User: The target is a DUF1330 domain-containing protein from Pseudomonadota: MAAFFIVTTTVKDSEAYQTYVQSVGPTLVAFGGKALLRGKAVAALAGTMTHQMVGIIEFPDIDELNAWHASEAYQVLIPLRSRAADMTITSYVVPA
The starting binder is a nanobody, numbered sequentially along its chain: DVQLVESGGGLVNPGGSLRLSCAASGRTFSTRVMGWFRQAPGKEREFVVAITRYGYTDDAVSLEGRFTISRDNAKNTVYLQINSLRPEDTAVYYCASRESSPRAPFRDPDGWDYWGQGTLVTVSS

Here is the predicted structure of the unmutated complex.
Amino acid sequence: MAAFFIVTTTVKDSEAYQTYVQSVGPTLVAFGGKALLRGKAVAALAGTMTHQMVGIIEFPDIDELNAWHASEAYQVLIPLRSRAADMTITSYVVPA
Amino acid sequence: DVQLVESGGGLVNPGGSLRLSCAASGRTFSTRVMGWFRQAPGKEREFVVAITRYGYTDDAVSLEGRFTISRDNAKNTVYLQINSLRPEDTAVYYCASRESSPRAPFRDPDGWDYWGQGTLVTVSS
């Protein structure tokens, strides 16, 4: 059952953010992750918009997504992530 | 009720290789994350490597790729291949099992639900 996360982002430090993006990509691939979409917000059509950027990353299932997040490969990047940006990352499963 | 039993430890010369095995009991093996930790005398237990149900692996950055984990779901067994052994690799090696829950990173021993008794690897100096 496929899973994905949605990340929404407000950049705090552009140089650190570029480094984070370059570093996180290989960690996603290592666990079968694939980028589906990236975007910039245009307008809040309903509800409240918190961040201006969005990314969607797909994984083979929720177990692999969870393993990616728990991995040393990703975890070592979290201090850089925190310096680079404010992010909301939420995982989802595709219902059967 | 998951039980883990390690084997394959022993005395080895520097530069040698050793293969550890971890036999798991229980019907949930194929869905779990499996891993290896080690604890040297006077040190804290440290993360070595983990493998997901689909065979994706994660290893401690400091180990320079010398440690390779594999799993055989048909035999409910996890293996650790240790190459280019060094005296600093002397430790008790523990097999461990966990859910894929996002609650804790792999390096955190508290995130692992089941542990083996350990097998001693001694590398002569």
Where do they meet?

Expert: On a mostly helical patch. The binder's CDR2 faces the target's A30, F31 and an acidic cluster of D61, D63 and E64. CDR3 lies along the target's surface from D63 to Q75, including another acid, E72. All structures and binding effects here are computed, not measured.

User: In the binder's CDR2, Y54 hydrogen-bonds to target D61 and rests against D61 and E64. Does Y54H make the binder less effective in the predictions?

Expert: No, it is predicted to be more effective, and becomes the current lead. H54 touches both acids but hydrogen-bonds to E64 instead. The compact polar ring may suit this acidic edge, though the contacts don't show a clear advantage.

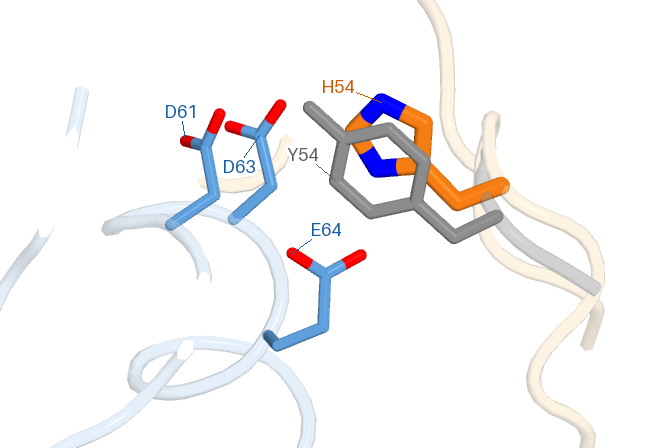
Y54H beside target D61, D63 and E64, with the old side chain gray, the new one orange and target residues blue. Dashes in these pictures mark polar contacts in a single prediction; the description keeps to bonds found in a majority of the models.

User: Binder Y56 lies against target A30, F31 and E64. In CDR3, P102 touches target N66, while R103 has no steady contact. How does Y56A+P102Y+R103P change predicted binding?

Expert: It boosts predicted binding, so all three swaps carry forward. A56 touches only F31, Y102 has no steady partner, and P103 grazes target H69. Binder T52 settles against target F31 and E64, and H54 bonds to D61, while S100 loses its hydrogen bonds. Removing bulk at 56 may let CDR2 seat better, but no single swap can take the credit.

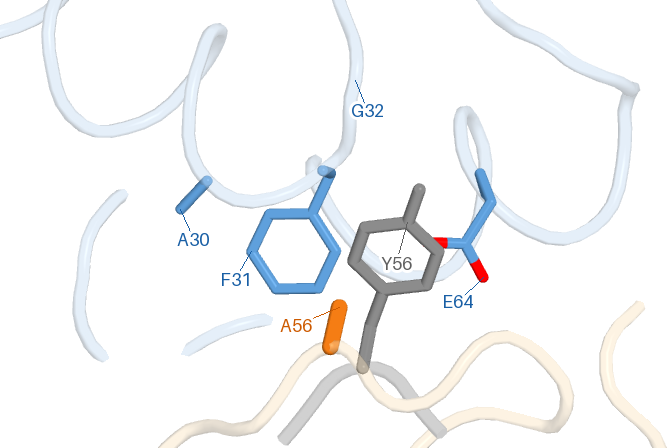
Y56A near target A30, F31, G32 and E64.

User: Binder R53 in CDR2 forms salt bridges with target D61 and D63. In CDR3, R98 grazes target A70 and R107 pairs with target E72. Is binding expected to be lost with R53N+R98I+R107H?

Expert: Yes, predicted binding declines sharply. N53 only brushes D63 and E64, and neither I98 nor H107 holds a contact. Losing salt bridges at both ends of an acidic site is the likely cause, although the swaps' shares can't be separated.

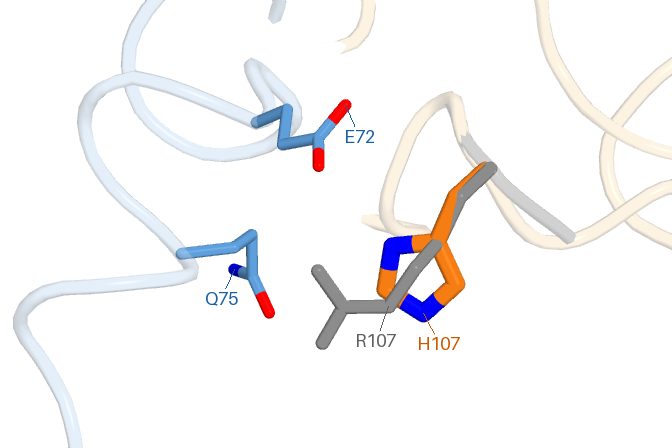
R107H near target E72 and Q75.

User: Binder D59 in CDR2 skims target E72, and S100 in CDR3 touches target D63. Briefly: D59N+S100Y and predicted binding?

Expert: It improves, and this variant becomes the current lead. N59 still skims E72, while Y100 reaches both D63 and target A67. The ring covers more of the helix, and the amide removes a negative charge near an acid. Either could help.

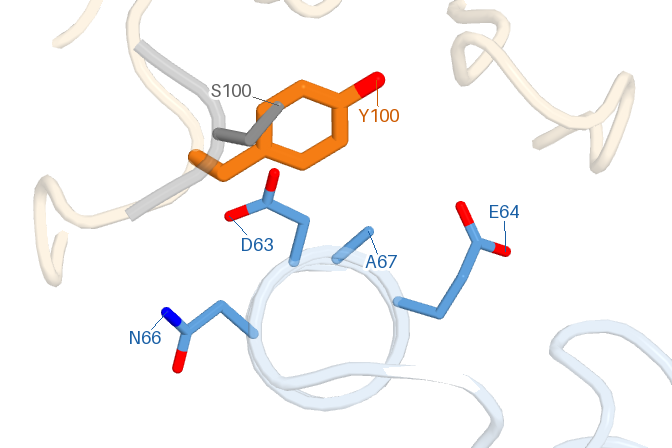
S100Y beside target D63, E64, N66 and A67.

User: Binder T52, in CDR2, sits against target F31 and E64 and hydrogen-bonds to E64. What is the forecast for complex formation with T52H?

Expert: It is predicted to be strongly disfavoured. H52 keeps only F31, and neighbouring H54 loses its bond to target D61. Threonine offers a methyl for packing and a hydroxyl for the acid in very little space, and a ring probably doesn't fit the same way.

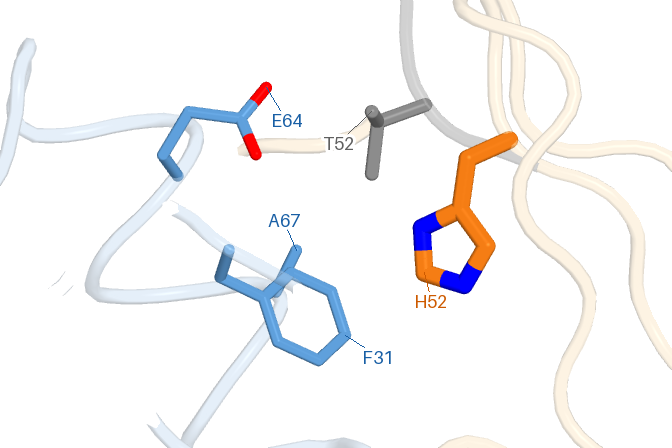
T52H among target F31, E64 and A67.

User: In the current lead, H54 hydrogen-bonds to target D61 and touches E64. Does computed binding rise after H54Y?

Expert: No, it stays about flat, so H54 remains. Y54 keeps the D61 bond and touches target P60, D61 and E64. Either ring can donate a hydrogen bond here, and histidine's earlier advantage seems to depend on the surrounding residues.

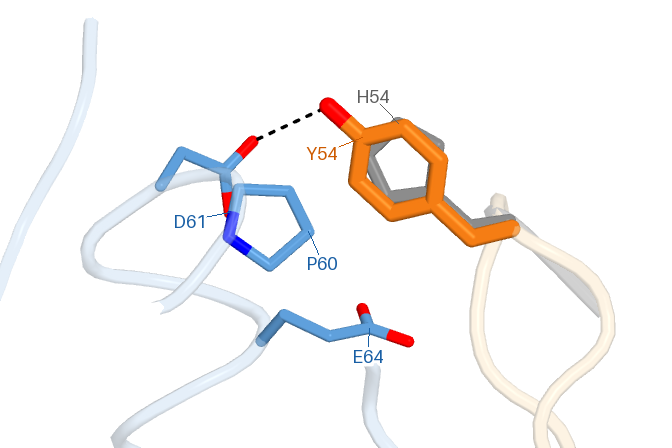
H54Y beside target P60, D61 and E64.

User: Binder A56 touches only target F31, and H54 lies by D61 and E64. Is H54Y+A56R predicted to make the binder less effective?

Expert: Yes, far less effective. The model finds no reliable placement for this binder, so there are no contacts to interpret. Since H54Y alone changes little, suspicion falls on arginine, which may be too long for the space beside F31.

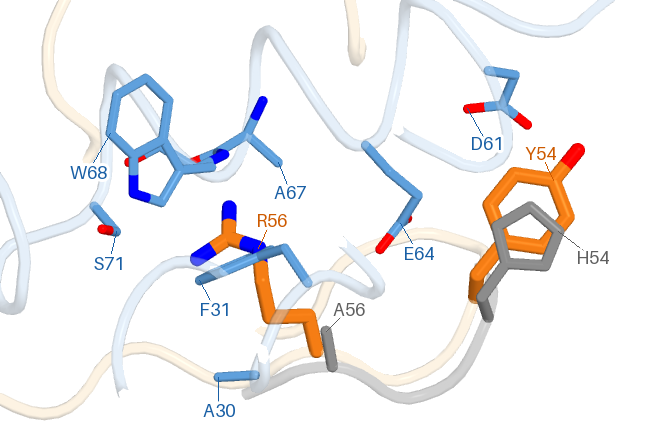
H54Y+A56R laid onto the current lead's pose, near target A30, F31, D61 and E64.

User: In CDR3, S101 brushes target N66, and F106 lies on target A67, A70 and S71, with a backbone hydrogen bond to A70. With A56 again starting against F31, what does A56R+S101A+F106Y do to modelled binding?

Expert: It erodes it severely. R56 gains a salt bridge with target E64, and A101 touches D63 and bonds to N66 through its backbone. However, Y106 loses A67, binder T52 loses its packing on F31 and E64, and H54 switches its bond from D61 to E64. The new contacts may come at the expense of a close fit, but no one swap can be blamed.

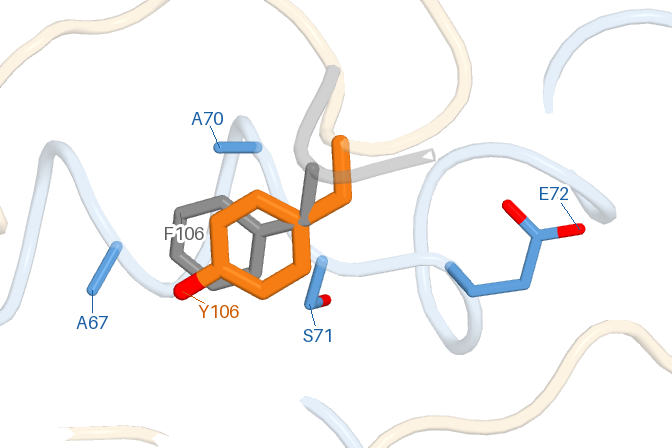
F106Y by target A67, A70, S71 and E72.

User: Binder R53 pairs with target D61 and D63. Is binding predicted to be lost with R53E?

Expert: Yes, predicted binding declines. E53 puts a negative charge beside both aspartates, and binder H54 loses its bond to D61. Repulsion probably replaces attraction.

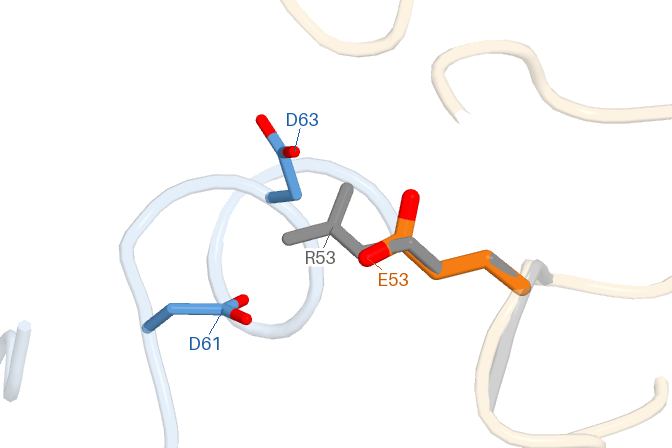
R53E facing target D61 and D63.

User: Binder A56 rests on target F31, and F106 on A67, A70 and S71. In short, A56R+F106Y and expected binding?

Expert: It is badly impaired. R56 touches F31, pairs with target E64 and bonds to the backbone of A30. Binder H54 and Y100 also gain hydrogen bonds, but T52 loses its hold on F31 and E64, and Y106 retains only A70. Arginine may be displacing T52, though the tyrosine could contribute too.

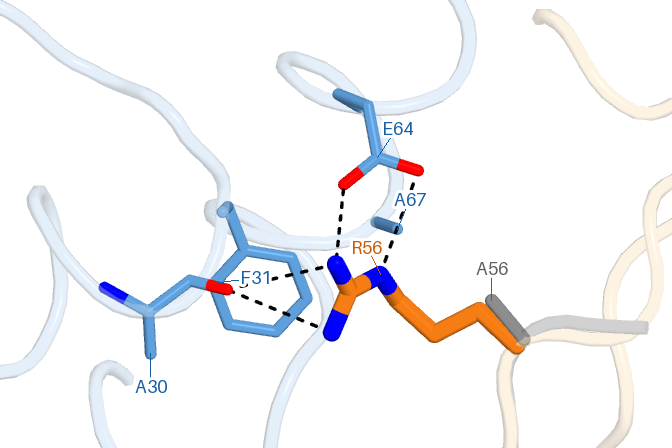
A56R near target A30, F31, E64 and A67, with the old binder laid onto the new pose.

User: Binder D58 in CDR2 touches target S71 and E72 and hydrogen-bonds to the backbone of E72 and A73. R53 pairs with D61 and D63, and Y100 covers D63 and A67. How should R53K+D58S+Y100Q affect complex formation?

Expert: The prediction strongly disfavours it. K53 pairs only with D63, and S58 loses the A73 bond. Q100 bonds to target E64 and the D63 backbone but leaves A67, while binder T52 and H54 lose their bonds to E64 and D61. Binder V61 picks up target V76, yet the losses together probably loosen the interface.

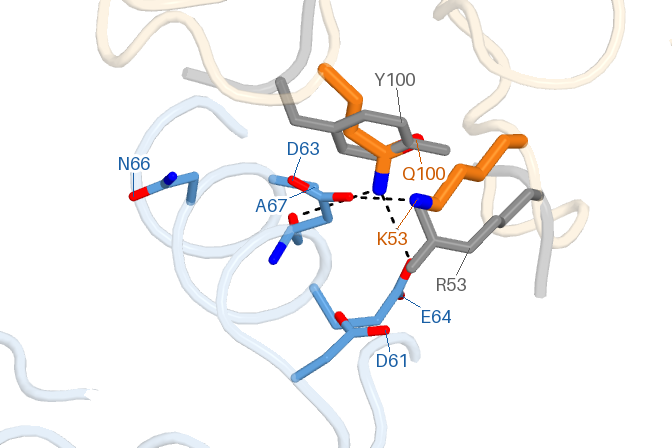
R53K+Y100Q near target D61, D63, E64, N66 and A67.

User: Take that swap at 53 alone, where arginine bridges target D61 and D63. Does predicted binding rise after R53K?

Expert: No, it stays roughly level, and the current lead keeps R53. K53 makes both salt bridges, so the positive charge seems to matter more than which residue carries it. The previous drop therefore probably involves D58S, Y100Q or both.

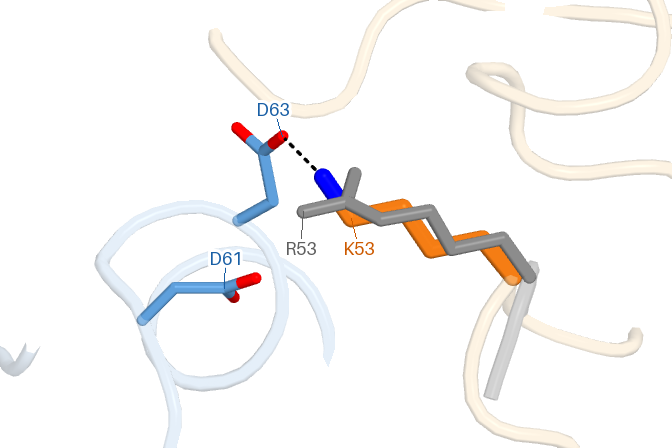
R53K facing target D61 and D63.

User: Binder S101 barely reaches target N66, and F106 covers A67, A70 and S71. Would S101A+F106Y leave the binder less effective in the model?

Expert: Yes, much less effective, as modelled. Y106 keeps the phenylalanine's contacts, and A101 grazes D63 and N66. Binder R32 gains a salt bridge with target D63, but Y100 leaves A67, R53 packs less against D63, and H54 trades D61 for E64. These shifts don't readily explain so large a drop. Every variant with Y106 fares poorly, so its hydroxyl may be unwelcome against the alanines, but that swap never appears alone.

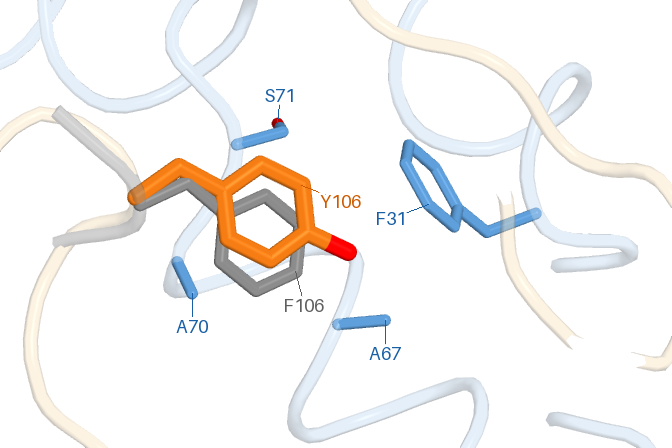
F106Y near target F31, A67, A70 and S71.

User: Binder R53 pairs with target D61 and D63, Y100 lies on D63 and A67, and S101 skims N66. How does R53F+Y100E+S101N alter computed binding?

Expert: It erodes it heavily. F53 has no steady contact, E100 sits close to target D63 and E64, and N101 only grazes D63 and N66. Removing a positive charge and adding a negative one probably both work against binding at this acidic cluster.

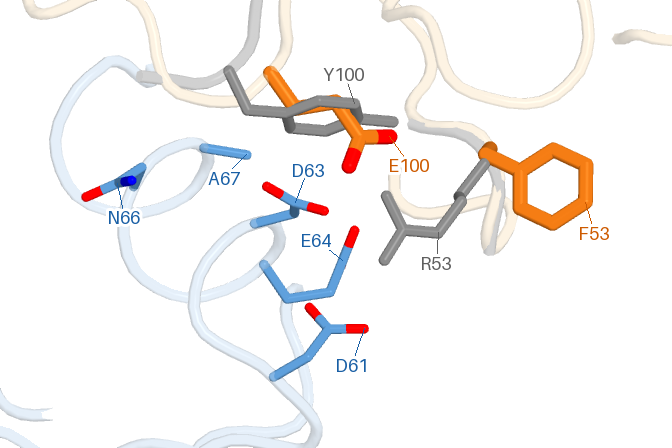
R53F+Y100E near target D61, D63, E64, N66 and A67.

User: Binder P105, in CDR3, rests against target Q75. Is any predicted binding lost with P105T?

Expert: Yes, it declines. T105 still touches Q75, and binder V61 gains a backbone hydrogen bond to target E72, so the contacts don't account for the loss. Proline may stiffen the loop that presents F106 and R107.

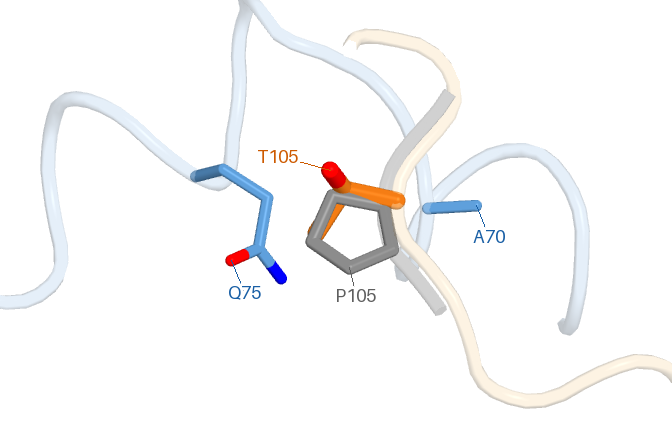
P105T beside target A70 and Q75.

User: Binder Y100 spans target D63 and A67. Briefly: Y100N and predicted binding?

Expert: It is impaired. N100 touches A67, hydrogen-bonds to the D63 backbone and uses its own backbone to bond to target N66, but no longer packs against D63. The broad ring seems to be worth more than those polar contacts.

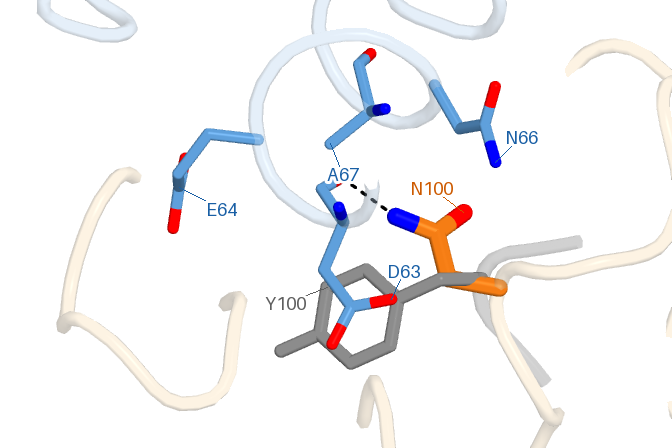
Y100N near target D63, E64, N66 and A67.

User: Which design comes out best overall?

Expert: The one carrying Y54H+Y56A+D59N+S100Y+P102Y+R103P. It is predicted to bind far better than the starting nanobody, with a confidently modelled interface.
Its sequence is: DVQLVESGGGLVNPGGSLRLSCAASGRTFSTRVMGWFRQAPGKEREFVVAITRHGATDNAVSLEGRFTISRDNAKNTVYLQINSLRPEDTAVYYCASREYSYPAPFRDPDGWDYWGQGTLVTVSS

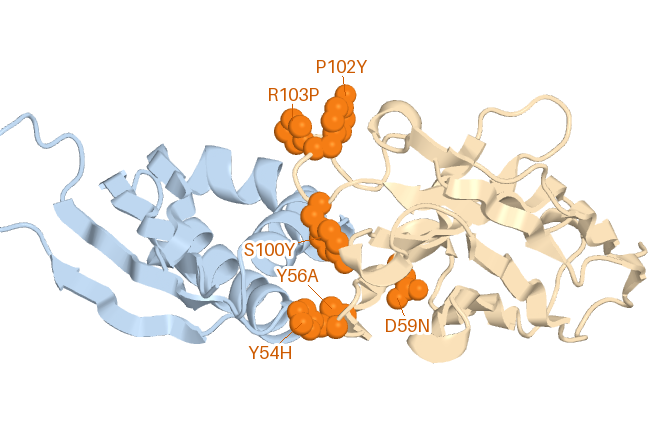
The whole final complex, with the target pale blue, the binder pale orange and the side chains that differ from the start as orange spheres.

User: What does this target want from a binder?

Expert: In CDR2, the predictions favour a small threonine at 52 between target F31 and E64, arginine or lysine at 53 facing D61 and D63, and histidine or tyrosine at 54. In CDR3, they favour tyrosine at 100 across target D63 and A67, and proline at 105.

The best design also has a small A56 beside target F31, D58 bonding to the backbone of E72 and A73, F106 on A67, A70 and S71, and R107 paired with E72. These look worth keeping, though they only ever change alongside other residues.

The predictions argue against negative charge near the target's acidic cluster, giving up salt bridges, and a bulky ring at 52. Arginine at 56 and tyrosine at 106 are also suspect. Extra hydrogen bonds or salt bridges don't rescue predicted binding when the existing close packing is lost.